# A nanobody against a Gp49-like protein

The starting design is a nanobody (VHH) that rests its CDR1 and CDR3 loops against a Gp49-like PF05973 family protein from Eubacteriales.

Target sequence: MYNIYFYKDKDGKEPVAEYIIGLSDKKDKDSRIKLNKIRDYIKVLSEYGTKAGEPYLKHLDGDIWELRPLRDRILFVGWKNGSFVLLHQFMKKTQKTPKREIEKAKRELSDLIERGMNYE

Starting nanobody: QVQLVESGGGLVQAGGSLRLSCAASGRTSSIDRTAWFRQAPGKEREFVAAVSWDGSTQYADSVKGRFTISRDNAKNTVFLQMNSLKPEDTAVYYCAASLLDLPLPNISQFFYWGQGTQVTVSS

Modelled complex:
Amino acid sequence: MYNIYFYKDKDGKEPVAEYIIGLSDKKDKDSRIKLNKIRDYIKVLSEYGTKAGEPYLKHLDGDIWELRPLRDRILFVGWKNGSFVLLHQFMKKTQKTPKREIEKAKRELSDLIERGMNYE
Amino acid sequence: QVQLVESGGGLVQAGGSLRLSCAASGRTSSIDRTAWFRQAPGKEREFVAAVSWDGSTQYADSVKGRFTISRDNAKNTVFLQMNSLKPEDTAVYYCAASLLDLPLPNISQFFYWGQGTQVTVSS
């Protein structure tokens, strides 16, 4: 079993948590389906780690991985003490993950390393 | 984004009962799982009970059959009915909430915490 954390930037914003909260505020069927899939895939990550493999998740570049719930993509990294940090979400528009999203995830990882993660 | 306030703690004789309440406010529709933890003096905070969005429940072995967790969705309130209380149940009881319903009752997965309410069970 693996601990799951939401990345929190230096301004206190948590991109993945805020996306989840935003979906939960909506009453439509599509938002409900997205939310359920995101939660299910995060649960799979917590249970199996990266061994879950496709279709749940995929390695991208260096330390950066992605969860693949429907058309949502959540970029994540392995972290200390048997954990993962969920960095940010974007919607899939192409088959390949845009380089800009990978570079953003690398900046988020650099921020984590610099500040250390204390999300107690 | 989510605020939790516990109430219902107090002093009770062994064998007695207490009912704790956890009122949630803010973006409460985002809560996937609510749990109670407790911390006795000199000990680490430990899991007591949890209820998931689908109504499923989980209990620590030390409280099974004595404690019941329940939820009133209309009032965004979670309850812990504590029966057959023992001196060993003396602790500060904390309500905690997660955006996720993960299989392990890991304290690090709960992002929102209340202030705690003291429960003291006299012998």

Numbering is sequential along each chain, with no antibody scheme. In CDR1, binder S30 touches target I21, and D32 forms a salt bridge with target R39. CDR3 lays L99, L100 and L102 across the target's helices and strand, while N106 and Q109 hydrogen-bond to that strand. Every structure here, and every gain, loss or lack of change, is a computed estimate rather than a measurement.

Each variant is compared with the parent sequence, the best design up to that point.

## Along the target's helices

What follows from swapping S to R at position 30 in CDR1 and P to G at position 103 in CDR3?

Predicted binding is greatly reduced. In the parent sequence, S30 touches target I21 and hydrogen-bonds through its backbone to target R39, while P103 lies against target M1 and E47. The variant has no reliable pose. Arginine may crowd the helix, or glycine may loosen the loop, but the two effects cannot be separated.

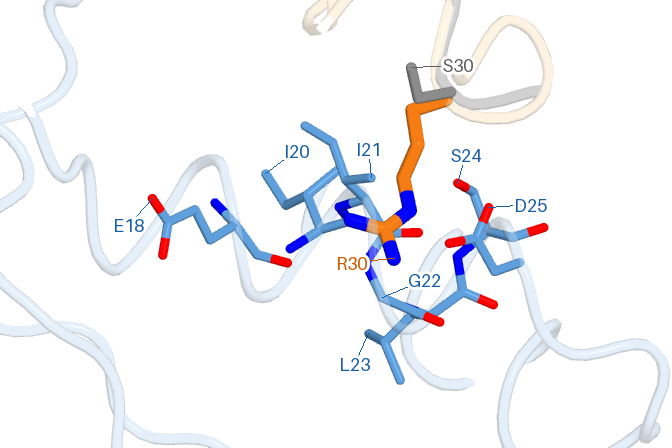
S to R at position 30, laid onto the earlier pose, with the old side chain gray, the new one orange and target residues, including I21 and S24, blue. Throughout, dashed lines are the polar contacts of just the one model drawn; some don't hold up in repeat predictions, and the text doesn't count them.

How does CDR3 respond to L to G at position 99 together with L to N at position 102?

The modelled interaction gets much weaker, and the binder can no longer be placed with confidence. L99 normally covers target F6, A17 and I21, and L102 sits among target I4, I42, K43 and S46. Both swaps remove nonpolar surface, so either could be responsible.

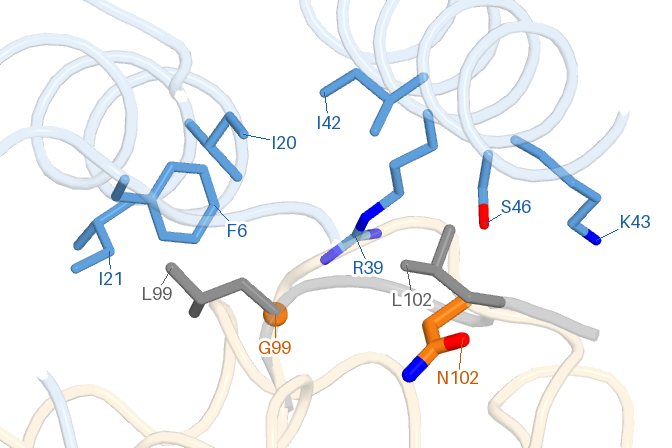
L to G at position 99 and L to N at position 102, laid onto the earlier pose near target F6, I21, I42 and K43.

What about a single swap, L to Y at position 102?

Predicted affinity is far lower. Leucine fits against target I4 and I42, whereas the tyrosine variant yields no dependable arrangement. A plausible reading is that the site cannot accommodate a rigid ring tipped with a hydroxyl.

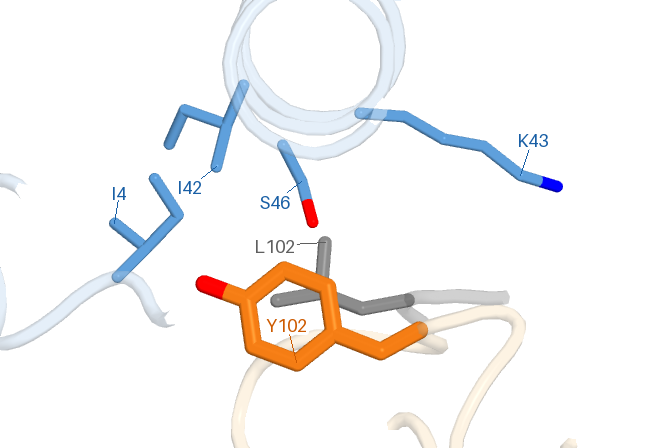
L to Y at position 102, with target I4, I42, K43 and S46.

And if the only swap is L to N at position 102?

The predicted effect is strongly negative, again with an uncertain pose. Asparagine is close to leucine in size but offers a polar amide to target I4 and I42, suggesting that nonpolar character matters as well as fit. This swap alone could account for the earlier result with glycine at position 99.

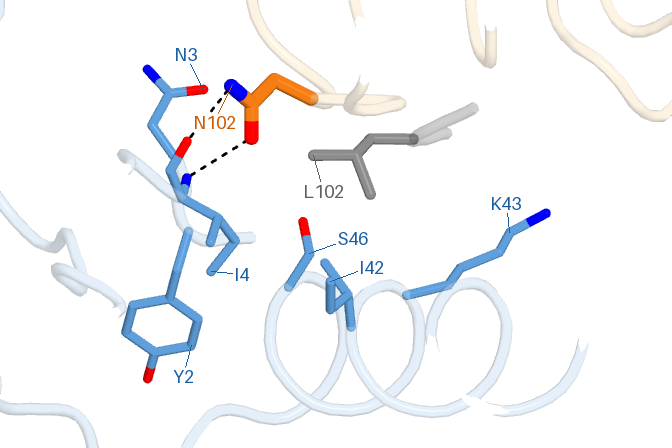
L to N at position 102, among target I4, I42, K43 and S46.

Next door in CDR3, what does D to N at position 101 do?

Predicted binding is essentially unchanged, so the parent sequence stays. The salt bridge to target K43 becomes a glancing contact, and binder F111 picks up target E14. The charge pair may be worth little, as is common when water competes for both partners.

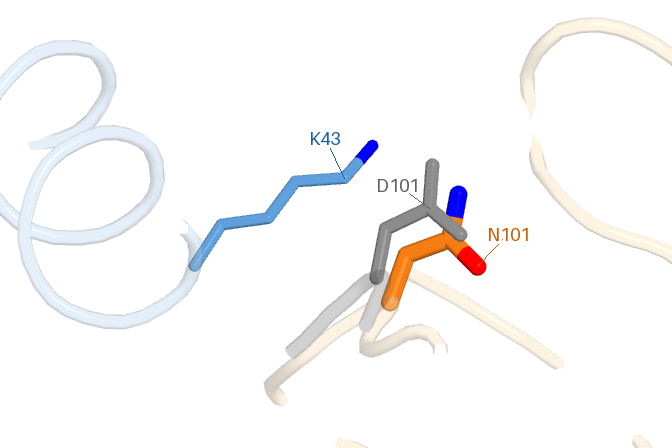
D to N at position 101, beside target K43.

## The target's strand and the binder's CDR1

Further along CDR3, what comes of N to L at position 106 with Q to N at position 109?

The modelled interaction gets stronger, and this variant becomes the parent sequence. Position 106 trades a hydrogen bond to target N3 for packing against N3 and Y5. The shorter N109 loses the bond to the target's I4 backbone and only grazes I4 and Y5. Binder F111 shifts from target F6 to E14, and L102 loses target I42. Leucine against an aromatic ring is a plausible source of the gain, though neither swap is tested alone.

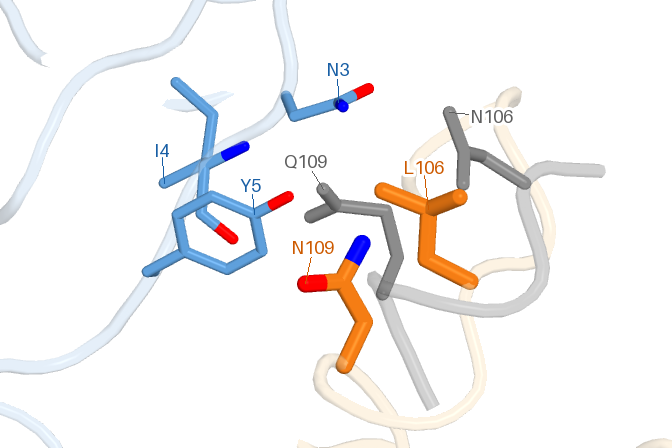
N to L at position 106 and Q to N at position 109, with target N3, I4 and Y5.

In CDR1, what is the effect of R to K at position 33?

Predicted affinity is higher, and the swap is carried forward. Neither side chain keeps a steady contact with the target. Binder R27 exchanges a salt bridge with target D25 for a hydrogen bond to its backbone, and rests against target K27 despite their like charges. S29 loses its bond to target S24, and L99 leaves target F6. These mixed shifts do not clearly explain the gain.

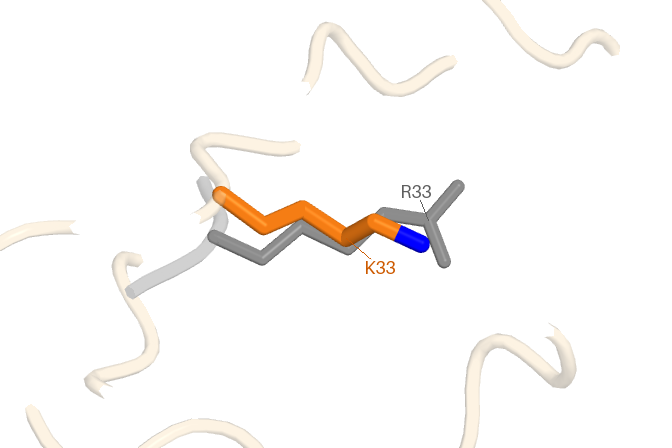
R to K at position 33, with no target residue near enough to draw.

Back in CDR3, how does S to R at position 108 fare?

Predicted binding is sharply reduced. Serine only brushes target I4, Y5 and F6, while arginine reaches target Y119 and brings its positive charge near target K8. Binder R27 also loses its hold on target D25 and K27, and L102 loses target K43. Repulsion and added bulk may both unsettle the interface.

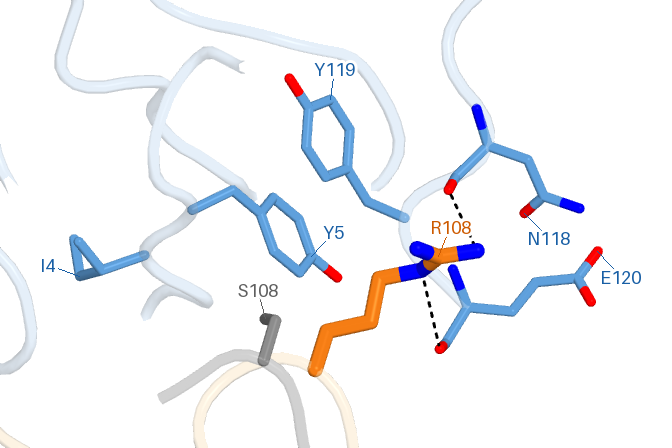
S to R at position 108, with target I4, Y5 and Y119.

## The middle of CDR3

What happens with L to K at position 102?

The modelled interaction becomes far weaker. In the current parent sequence, leucine lies against target I4, I42 and K43; with lysine, no trustworthy pose emerges. A positive charge would probably be unwelcome beside two isoleucines and another lysine. Together with tyrosine and asparagine, this points to a site suited to a medium-sized aliphatic side chain.

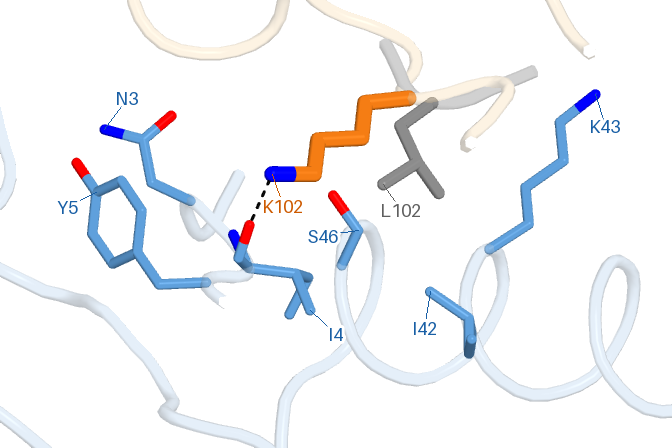
L to K at position 102, near target I4, I42 and K43.

How does L to I at position 104 compare?

Predicted binding is improved, and isoleucine joins the parent sequence. Leucine touches target M1, Y2 and N3, but isoleucine touches only M1, so the contacts do not account for the result. Branching closer to the backbone might favor a useful loop shape.

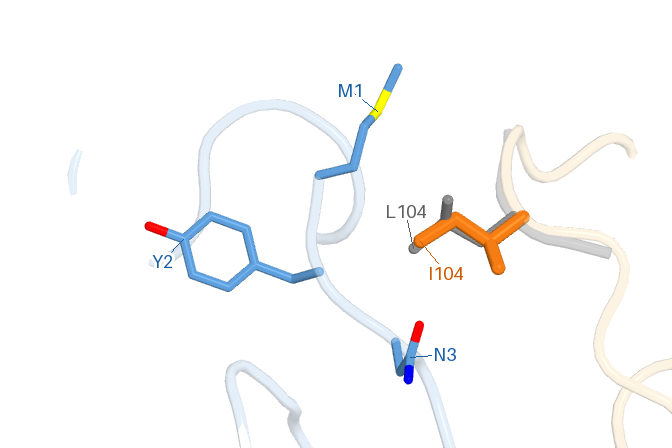
L to I at position 104, with target M1, Y2 and N3.

## Across the helices and strand

What results from D to A at position 32 in CDR1 combined with N to F at position 109 in CDR3?

The predicted effect is large and negative, and the binder adopts a different pose. Alanine gives up the salt bridge and packing with target R39. N109, which hydrogen-bonds to the target's I4 backbone in the current parent sequence, becomes a ring lying against target I20, L35 and R39. Losing both polar anchors may let the binder reorient, but their shares are unknown.

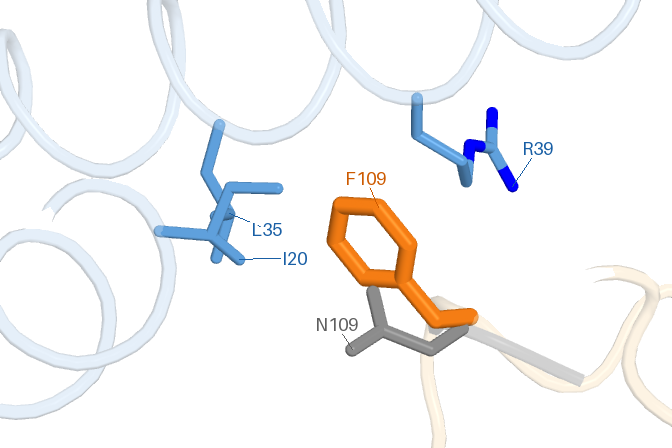
N to F at position 109, with the old binder laid onto the new pose near target I20, L35 and R39.

Where does S to T at position 30, paired with L to F at position 99, lead?

Predicted affinity is much lower. T30 still touches target S24 and adds L35, but loses the hydrogen bond to the S24 backbone. F99 keeps leucine's contacts with target I20, I21 and S24, and both positions retain their backbone bonds to target R39. However, binder L100 loses target I42 and F111 loses target I20. Extra bulk from either swap may displace these neighbors.

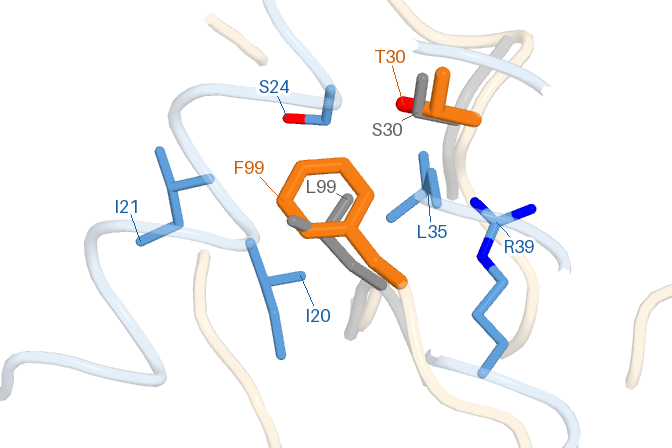
S to T at position 30 and L to F at position 99, with target I20, I21, S24, L35 and R39.

What does N to G at position 109 do by itself?

The modelled interaction weakens greatly. The hydrogen bond to the target's I4 backbone disappears, leaving a faint touch on F6, and binder S30 loses its bond to target S24. Glutamine and asparagine can each reach that strand backbone, so an amide here may act as a tether. Glycine could also make the loop too flexible.

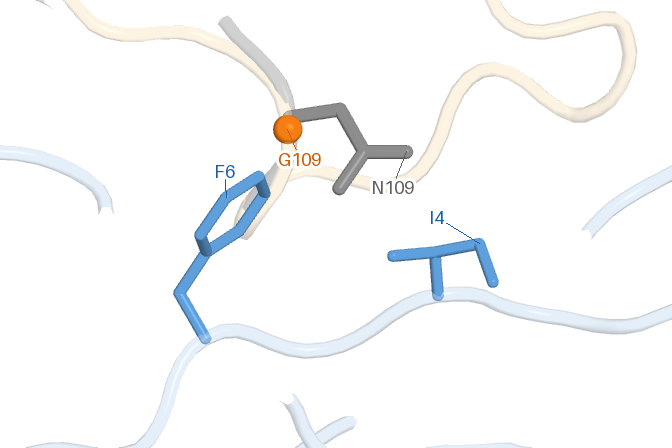
N to G at position 109, with target I4 and F6.

How does the design respond to L to H at position 99?

Predicted binding is about the same, and leucine is retained. Histidine keeps target I20, S24 and the backbone bond to R39, gives up I21, and adds a hydrogen bond to S24. Binder S30 meanwhile loses its own bond to that residue. The new polar contact may offset these losses.

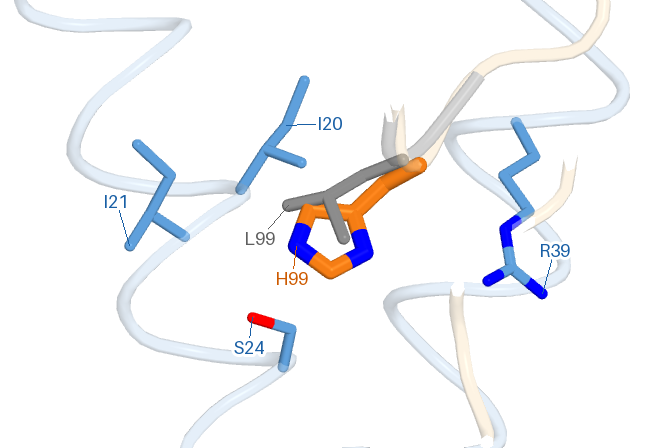
L to H at position 99, with target I20, I21, S24 and R39.

What is the outcome of P to T at position 103 with L to N at position 106?

Predicted affinity is lower, so neither swap is kept. T103 holds target M1 but loses S46. N106 regains its hydrogen bond to target N3 in place of packing there, and still touches Y5. Binder S30 again loses its bond to target S24. The result fits a preference for a rigid residue at 103 or a nonpolar one at 106, without isolating either.

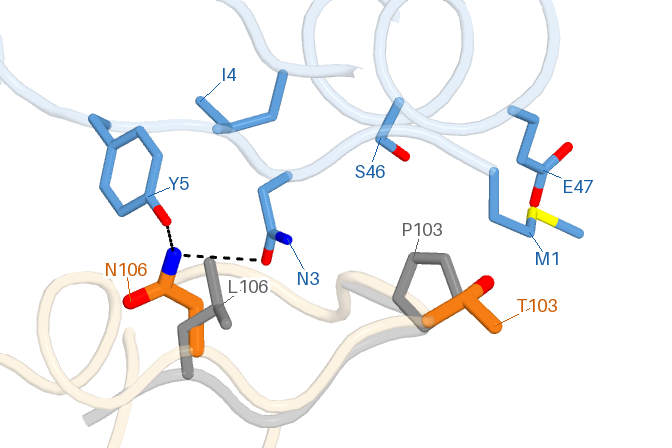
P to T at position 103 and L to N at position 106, with target M1, N3, Y5 and S46.

## The whole interface

The best design carries R to K at position 33, L to I at position 104, N to L at position 106 and Q to N at position 109. Its interface is confidently modelled, and its predicted binding is greatly improved over the start.

Final nanobody: QVQLVESGGGLVQAGGSLRLSCAASGRTSSIDKTAWFRQAPGKEREFVAAVSWDGSTQYADSVKGRFTISRDNAKNTVFLQMNSLKPEDTAVYYCAASLLDLPIPLISNFFYWGQGTQVTVSS

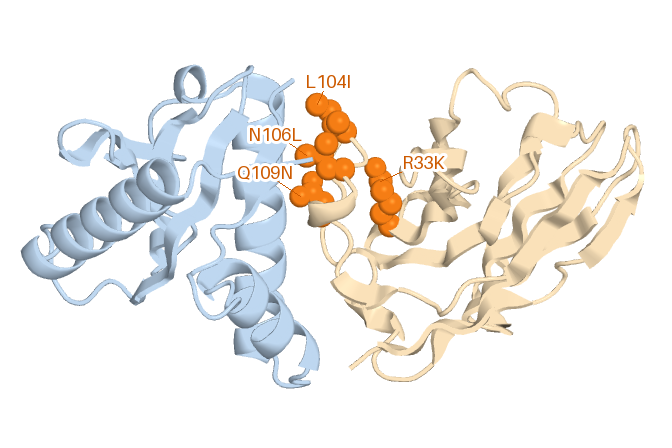
The final complex, with the target pale blue, the binder pale orange and the side chains that differ from the start as orange spheres.

The predictions favor a nonpolar CDR3 core spanning the target's helices and strand. Leucine at binder position 102, against target I4 and I42, is the clearest preference, with L100 and F111 covering target F6 nearby. Position 99 accepts leucine or histidine. Along the strand, the models favor an amide at 109 to bond with the target's I4 backbone, a small residue at 108 and probably leucine at 106. K33 and I104 help for reasons the contacts leave open.

Binder S30, D32 and P103 are sensible to keep, although each is changed only in a pair of swaps, while the charge at 101 appears dispensable. The predictions argue against tyrosine, asparagine or lysine at 102, arginine at 108, glycine at 109, and enlarging positions 30 and 99 together.